Nanobody design review: a bacterial YdhG-like domain-containing protein

Target, a YdhG-like domain-containing protein from bacteria: MSAPKFHSVEDYLATLEPVKASTVKSIIDFTLAEFPGLEAKIAWNVPTIHRKGQYVAGLAAYKRHLTFSPWSIWVMEDFKDRLQGFVVFKNCFQIPVDWELDKDLVRDLVRARLAELE

Starting nanobody, numbered sequentially along the chain: QVQLVESGGGMVQPGGSLRLSCAASGFIFEYARMHWVRRAPGKGPEWVSTIRYSSSVIYYADSVKGRFTISRDNAKNTLYLQMNSLKPEDTALYYCAKATRPDLYGGDVRFYWGQGTQVTVSS

Predicted structure:
Amino acid sequence: MSAPKFHSVEDYLATLEPVKASTVKSIIDFTLAEFPGLEAKIAWNVPTIHRKGQYVAGLAAYKRHLTFSPWSIWVMEDFKDRLQGFVVFKNCFQIPVDWELDKDLVRDLVRARLAELE
Amino acid sequence: QVQLVESGGGMVQPGGSLRLSCAASGFIFEYARMHWVRRAPGKGPEWVSTIRYSSSVIYYADSVKGRFTISRDNAKNTLYLQMNSLKPEDTALYYCAKATRPDLYGGDVRFYWGQGTQVTVSS
């Protein structure tokens, strides 16, 4: 049986180990506070931050890491130097389950994605 | 609203130089990939140059490499194109451009541009 279908971010977080839930929640809470007009929902069965249905960021928890996606391969390309030290894929990068929130990095990634949507 | 206003065009003899400017507003300029595009008489749009968020990541069309330099001033929300060693075939309406990318892999890309600035190179 594959992973259960989630209907809310709160339900998703409730299935995670406490450290993973805390880290994901801290990223979401910071982002929503920093950018009025963004909301979080479930899309693709993971927490997804959006502006009126335009996707801005995605977060997922796995066994040994989390992922953050700025929802843009252009943003990933442009931030290559800022993402040195992370495991980087075309559309996302891995973060430790207990990541100490880098507010400047998250803010700048979200701002870069929003610039694409404007 | 995205607004792009080009300026600095004019008439110049072959071998001359011009510096084009593009004043930008209505978006987060610092993080936008910015482009110059030109349209010569009787031809369709031709991409000229691109500058990314990192000003060190720059691309040029082969026809302008070594002669044109794109740059940006993020504090002034301004894009530039320094054009040296101008040739008659550089005669065109030059546009500053910004793309919108609504999905992860760049599905429906749309462009915003201004009204353009005319560059005419003739003896």
């Amino acid at each position: 049986m594959s992973a259960p279908k989630f209907h809310s971010v709160e339900d998703y977080l409730a299935t995670l180990e406490p450290v993973k839930a805390s880290t994901v929640k801290s990223i979401i809470d910071f982002t929503l506070a920093e950018f009025p007009g963004l909301e979080a929902k479930i899309a693709w069965n993971v927490p997804t931050i959006h502006r009126k249905g335009q996707y801005v960021a995605g977060l997922a928890a796995y066994k040994r890491h989390l992922t953050f996606s700025p929802w843009s391969i252009w943003v990933m390309e442009d931030f290559k130097d800022r993402l040195q030290g992370f495991v980087v894929f075309k559309n996302c990068f891995q973060i430790p389950v207990d990541w100490e929130l880098d507010k400047d990095l998250v803010r700048d990634l979200v701002r870069a994605r929003l610039a694409e949507l404007e | 609203q995205v607004q792009l206003v080009e300026s600095g065009g004019g008439m110049v003899q072959p071998g001359g130089s011009l510096r084009l400017s593009c004043a930008a507003s209505g978006f987060i300029f610092e993080y936008a990939r910015m482009h110059w595009v030109r349209r010569a008489p009787g031809k369709g749009p031709e991409w000229v140059s691109t500058i990314r968020y990192s000003s060190s990541v720059i691309y040029y069309a082969d026809s302008v490499k070594g002669r044109f330099t794109i740059s940006r001033d993020n504090a002034k929300n301004t894009l530039y194109l320094q054009m040296n060693s101008l040739k008659p075939e550089d005669t065109a309406l030059y546009y500053c451009a910004k793309a919108t990318r609504p999905d992860l892999y760049g599905g429906d890309v749309r462009f915003y541009w201004g009204q353009g600035t005319q560059v005419t190179v003739s003896s």

All structures and outcomes described here are computed predictions, and none has been tested by experiment.

Trial 1. The short version for Tyr31Phe, in the binder's CDR1: better predicted binding than the starting design. Tyr31 had rested against target Phe79, Asp108, Arg111 and Ala112, with a hydrogen bond to Asp108. Phenylalanine gave up that bond but kept the same neighbours. This suggested that the ring mattered more than the hydroxyl on this helical patch, although the contacts did not show why removing the hydroxyl helped. The variant became the reference, meaning the best design so far and the basis for the next trial.

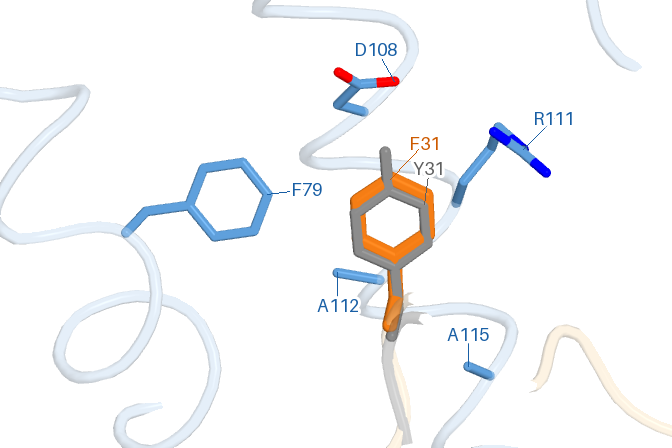
Tyr31Phe beside target Phe79, Asp108, Arg111, Ala112 and Ala115, with the old side chain in gray, the new one in orange and the target's residues in blue. The close-ups each come from a single predicted structure, whose polar contacts are dashed; the text counts only contacts that most of the models share.

Trial 2. In terms of binding the target, Arg101Gly in CDR3 was predicted to make the binder inferior to the reference. Arg101 had packed against target Trp74 and Glu116, while its backbone hydrogen-bonded to target Arg113 and to the backbone of Glu116. Glycine only grazed these residues, and a new contact between binder Pro102 and target Trp74 did not compensate. Because even the backbone bonds disappeared, glycine's flexibility may have unsettled the loop. The mutation was dropped.

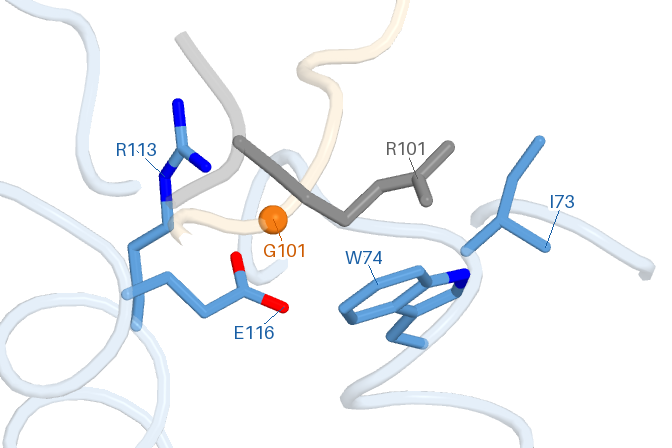
Arg101Gly with target Ile73, Trp74, Arg113 and Glu116.

Trial 3. In the modelled complex, the CDR3 variant Lys98Met bound less favorably than the reference. Lys98 had donated a hydrogen bond to the backbone of target Ala115, near the end of a helix, where exposed carbonyls tend to suit a positive group. Methionine, similar in reach but unable to donate, scarcely met Ala115. Binder Arg52 and Thr100 gained contacts with target Glu77 and Glu116, respectively, but the loss of the amine apparently counted for more. Lys98 stayed.

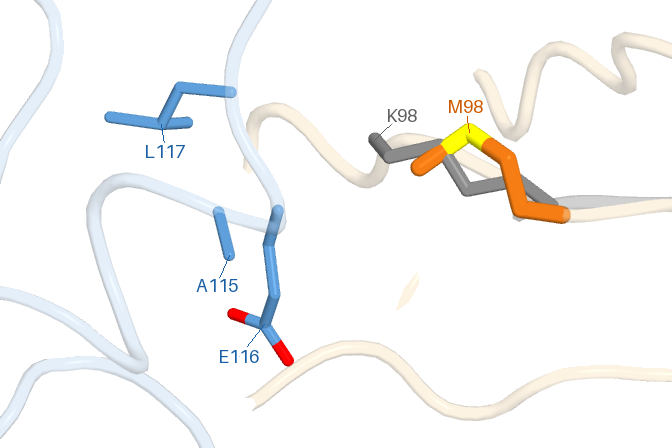
Lys98Met with target Ala115, Glu116 and Leu117.

Trial 4. With Arg101Asn in place in CDR3, the binder was predicted to bind the target better. Asparagine preserved arginine's packing against target Trp74 and Glu116, along with the bonds from the binder's backbone to target Arg113 and Glu116. Elsewhere, binder Tyr112 lost its packing against target Glu118. These contacts did not explain the gain. One possibility was that a short, neutral side chain held the same loop shape without bringing a positive charge close to target Arg113. This variant became the reference.

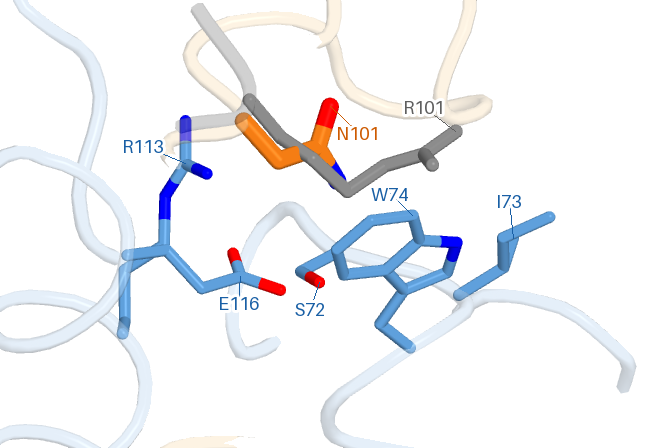
Arg101Asn with target Ser72, Ile73, Trp74, Arg113 and Glu116.

Trial 5. The short version for Ile28Val in CDR1 together with Tyr105Glu in CDR3: far worse predicted binding. Ile28 had leaned on target Arg111, whereas the smaller valine only skimmed Arg111 and Ala115. Tyr105 had covered target Ile73, a nonpolar side chain that glutamate hardly reached. Binder Arg52 also traded its salt bridge with target Glu77 for a hydrogen bond to that residue's backbone, and binder Asn101 gained a hydrogen bond to target Glu116. Lost packing was a plausible cause, but the cost could not be divided between the mutations. Neither was kept.

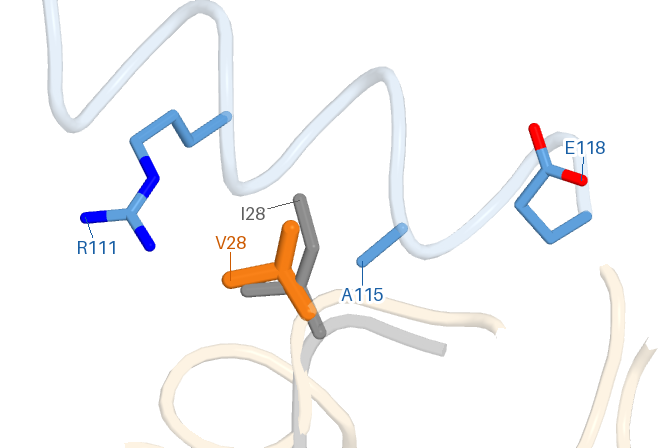
Ile28Val with target Arg111, Ala115 and Glu118.

Trial 6. In terms of predicted binding, Tyr53Trp in CDR2 combined with Leu104Val in CDR3 left the binder far inferior to the reference. Tryptophan still lay against target Asp78, Phe79 and Arg82, but tyrosine's hydrogen bond to Arg82 gave way to one with the backbone of Asp78. Val104 retained the backbone pairing with target Ile73 and the contact with Trp71, while losing leucine's contact with Ser72. Binder Thr100 gained a hydrogen bond to the backbone of target Glu118. The bulkier ring, the shorter branched side chain or both could have been responsible, and both were discarded.

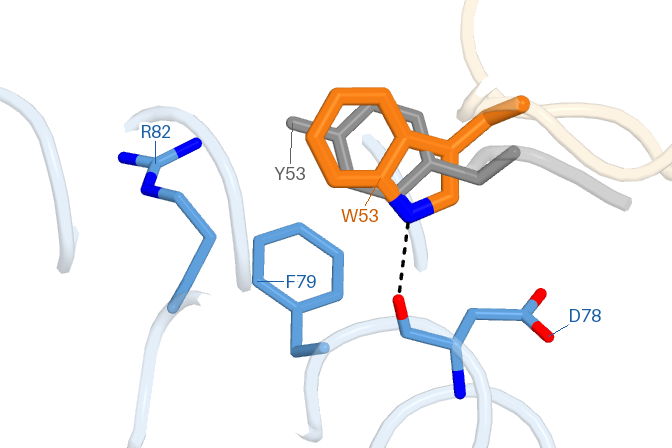
Tyr53Trp with target Asp78, Phe79 and Arg82.

Trial 7. In the computed complex, the Tyr53Met variant bound less favorably than the reference. Methionine stayed against target Asp78 and Phe79 but lost both the packing and the hydrogen bond that tyrosine had made with target Arg82. New contacts from binder Val2 and Thr100 to target Glu118, and from binder Asn101 to target Glu116, did not make up the difference. Tyrosine seemed to suit this site by offering a flat packing surface with a polar tip for the arginine. It was retained.

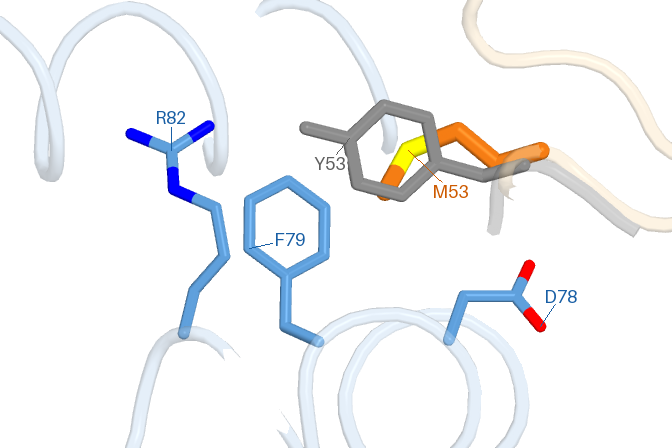
Tyr53Met with target Asp78, Phe79 and Arg82.

Trial 8. With Ile28Leu in CDR1 and Leu104Met in CDR3, the binder was predicted to bind the target better. Leu28 packed against target Arg111 as isoleucine had. Met104 kept the contact with target Trp71 and the backbone pairing with Ile73, and exchanged Ser72 for Asn91 as a neighbour. Binder Val2, Phe27 and Thr100 picked up contacts with target Glu118, while binder Glu30 lost a salt bridge to target Arg111. The longer, unbranched methionine may have fitted the target's loops better, though neither mutation was tested alone. Both entered the reference.

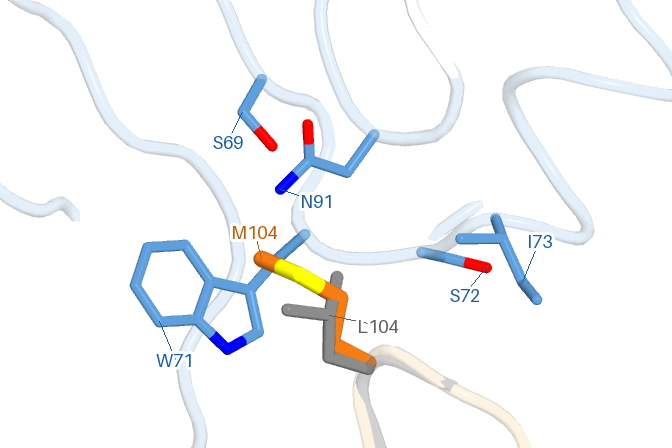
Leu104Met with target Ser69, Trp71, Ser72, Ile73 and Asn91.

Trial 9. The short version for Ile58Leu in CDR2: essentially no change in predicted binding. Neither side chain made lasting contact with the target, so an exchange between similar hydrophobic residues presumably had little to act on. The reference kept Ile58.

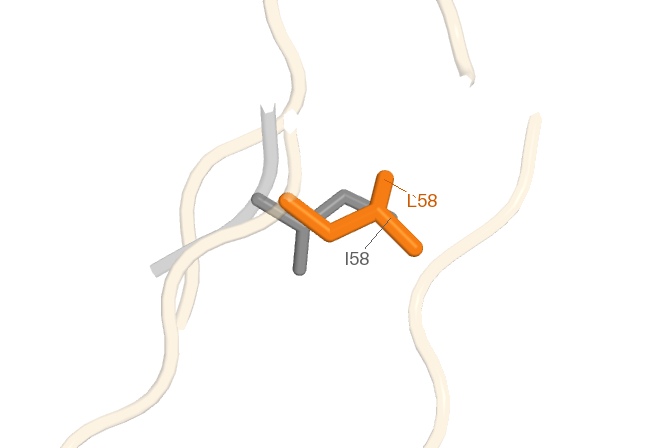
Ile58Leu, with no target residue near enough to be drawn.

Trial 10. In terms of binding the target, Phe31Lys in CDR1 together with Met104Val in CDR3 was predicted to make the binder far inferior to the reference. Phe31 had sat against target Phe79, Asp108, Arg111 and Ala112, and Met104 had engaged target Trp71, Ile73 and Asn91. The variant could not be placed reliably on the target, so its contacts were unknown. Replacing a ring with a positive charge beside target Arg111 may have been costly. Valine at 104 had also featured in the poor result of trial 6, but likewise alongside another mutation. The reference was unchanged.

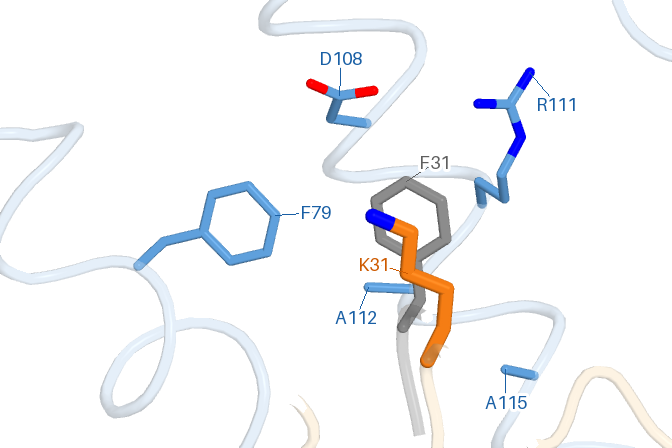
Phe31Lys with target Phe79, Asp108, Arg111, Ala112 and Ala115.

Trial 11. In the modelled complex, the CDR1 variant Phe27Ser bound far more favorably than the reference. Phe27 had rested on target Glu118, whereas serine made no persistent contact with the target, and binder Thr100 lost its hydrogen bond to the Glu118 backbone. However, the adjacent binder residue, Leu28, now reached target Leu114 and Ala115. The benefit was therefore probably indirect: removing the bulky ring may have let CDR1 settle with its leucine on a nonpolar stretch of the helix. This variant became the reference.

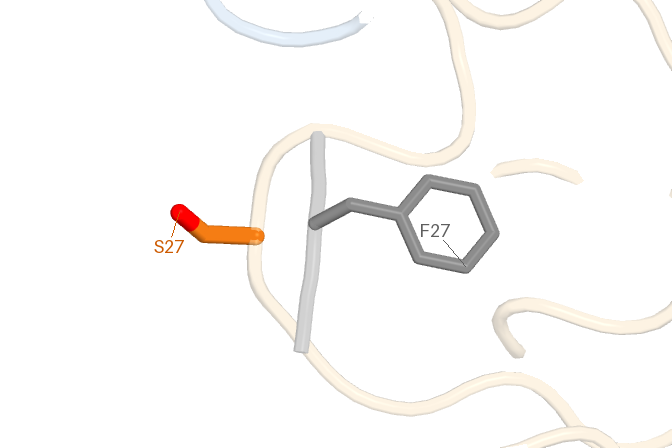
Phe27Ser, with the old binder laid onto the new pose and no target residue near enough to be drawn.

Trial 12. With Asn101Ser in place, the binder was predicted to bind the target worse. In this reference, the Asn101 side chain both packed against and hydrogen-bonded to target Glu116. Serine lost those interactions, although it preserved the backbone bonds and the contact with target Trp74. Binder Thr100 gained packing against target Glu116, and binder Val2 parted from target Glu118. Serine was probably too short to do the work of the amide, and Asn101 stayed.

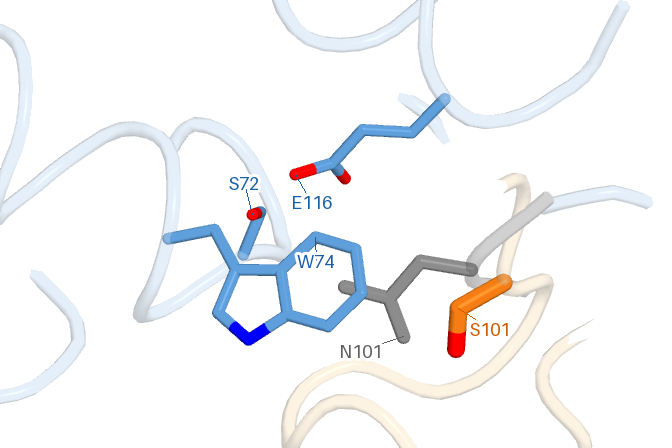
Asn101Ser with target Ser72, Trp74 and Glu116.

Trial 13. The short version for Phe31Tyr, a return to the starting residue: about the same predicted binding. Tyrosine formed hydrogen bonds to target Asp108 and Arg111 and still packed against them and Ala112, but it lost the contact with target Phe79. The polar gains may have balanced the lost packing. Phenylalanine's advantage in trial 1 thus seemed to depend on the surrounding sequence. The reference kept Phe31.

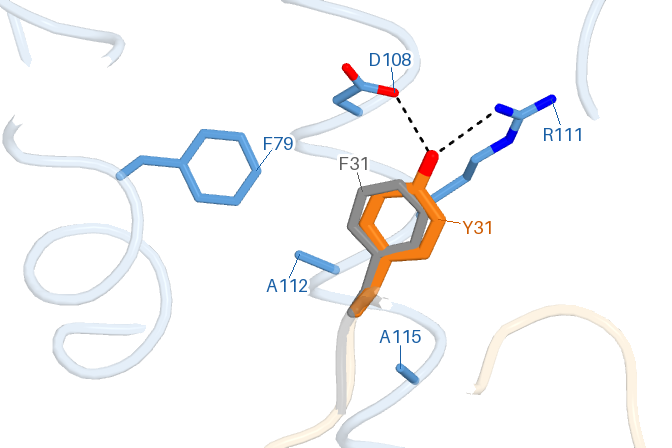
Phe31Tyr with target Phe79, Asp108, Arg111, Ala112 and Ala115.

Trial 14. In terms of predicted binding, the CDR3 pair Asn101Ile and Tyr112His made the binder inferior to the reference. Isoleucine preserved the backbone bonds and the packing against target Trp74 and Glu116, but had no polar side chain to bond with Glu116. His112, like the tyrosine before it, only brushed target Glu118. Binder Val109 lost contact with target Trp74, while binder Leu28 and Thr100 gained contacts at the end of the target chain. The missing amide offered a plausible explanation, but an effect of the histidine could not be excluded. Neither mutation was carried forward.

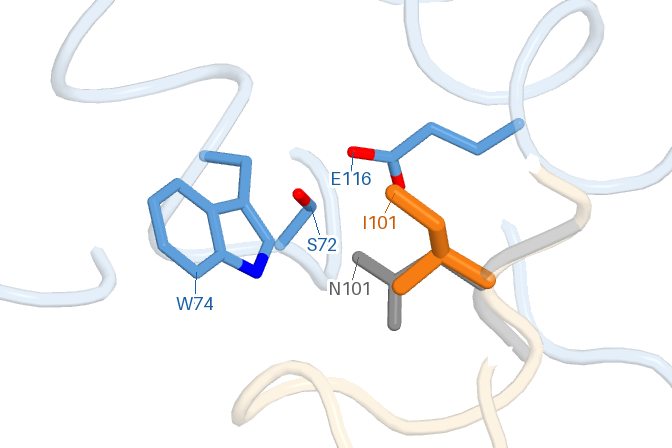
Asn101Ile with target Ser72, Trp74 and Glu116.

Trial 15. In the computed complex, the Phe31Leu variant bound far less favorably than the reference. Leucine held on to target Arg111 and Ala112 but no longer reached Phe79 or Asp108. Binder Glu30 regained its salt bridge with target Arg111, and binder Asn101 lost its side-chain hydrogen bond to target Glu116. Hydrophobic character alone appeared insufficient here, probably because spanning the patch took the breadth of an aromatic ring. Phe31 was retained.

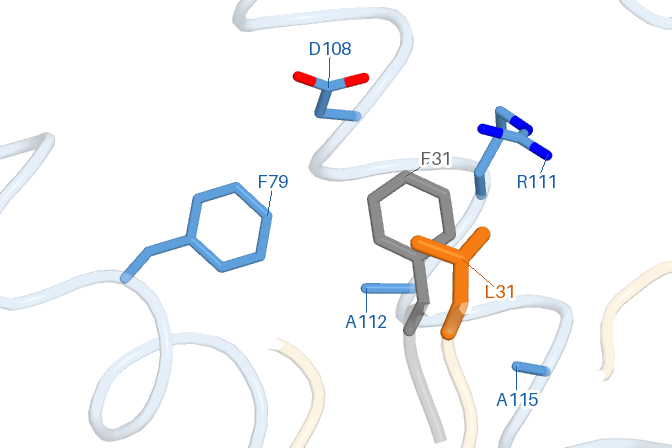
Phe31Leu with target Phe79, Asp108, Arg111, Ala112 and Ala115.

The best design overall came from trial 11 and carried Phe27Ser, Ile28Leu, Tyr31Phe, Arg101Asn and Leu104Met. It was predicted to bind far better than the starting nanobody, and its interface was modelled with confidence.

Final sequence: QVQLVESGGGMVQPGGSLRLSCAASGSLFEFARMHWVRRAPGKGPEWVSTIRYSSSVIYYADSVKGRFTISRDNAKNTLYLQMNSLKPEDTALYYCAKATNPDMYGGDVRFYWGQGTQVTVSS

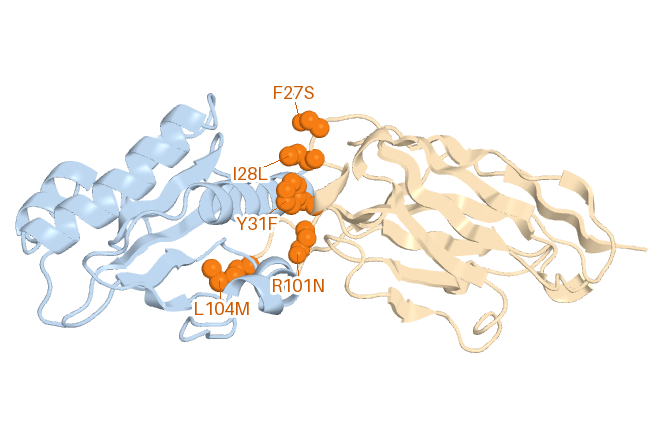
The whole final complex, with the target in pale blue, the binder in pale orange and the side chains that differ from the start as orange spheres.

Against this target's helices, the predictions favored aromatic side chains at binder positions 31 and 53. Phenylalanine, or tyrosine in the final background, suited 31 beside target Asp108, Arg111 and Ala112, while tyrosine at 53 covered target Asp78 and Phe79 and bonded to Arg82. They also favored a small serine at 27 next to a leucine at 28 that could reach target Leu114 and Ala115. Binder Arg33 formed salt bridges with target Glu77 and Asp78, and binder Arg52 with Asp78, although neither arginine was varied.

In CDR3, the predictions favored lysine at 98 for the target backbone at Ala115 and Glu118, and asparagine at 101 for target Trp74 and Glu116. Methionine at 104 and tyrosine at 105 covered the region of target Trp71, Ile73 and Asn91, though the evidence for both came only from paired mutations. The predictions argued against leucine at 31, methionine at 53 or 98, and glycine or serine at 101. Less certainly, because each was tried only in a pair, they also disfavored valine at 28 or 104, lysine at 31, tryptophan at 53, isoleucine at 101, glutamate at 105 and histidine at 112.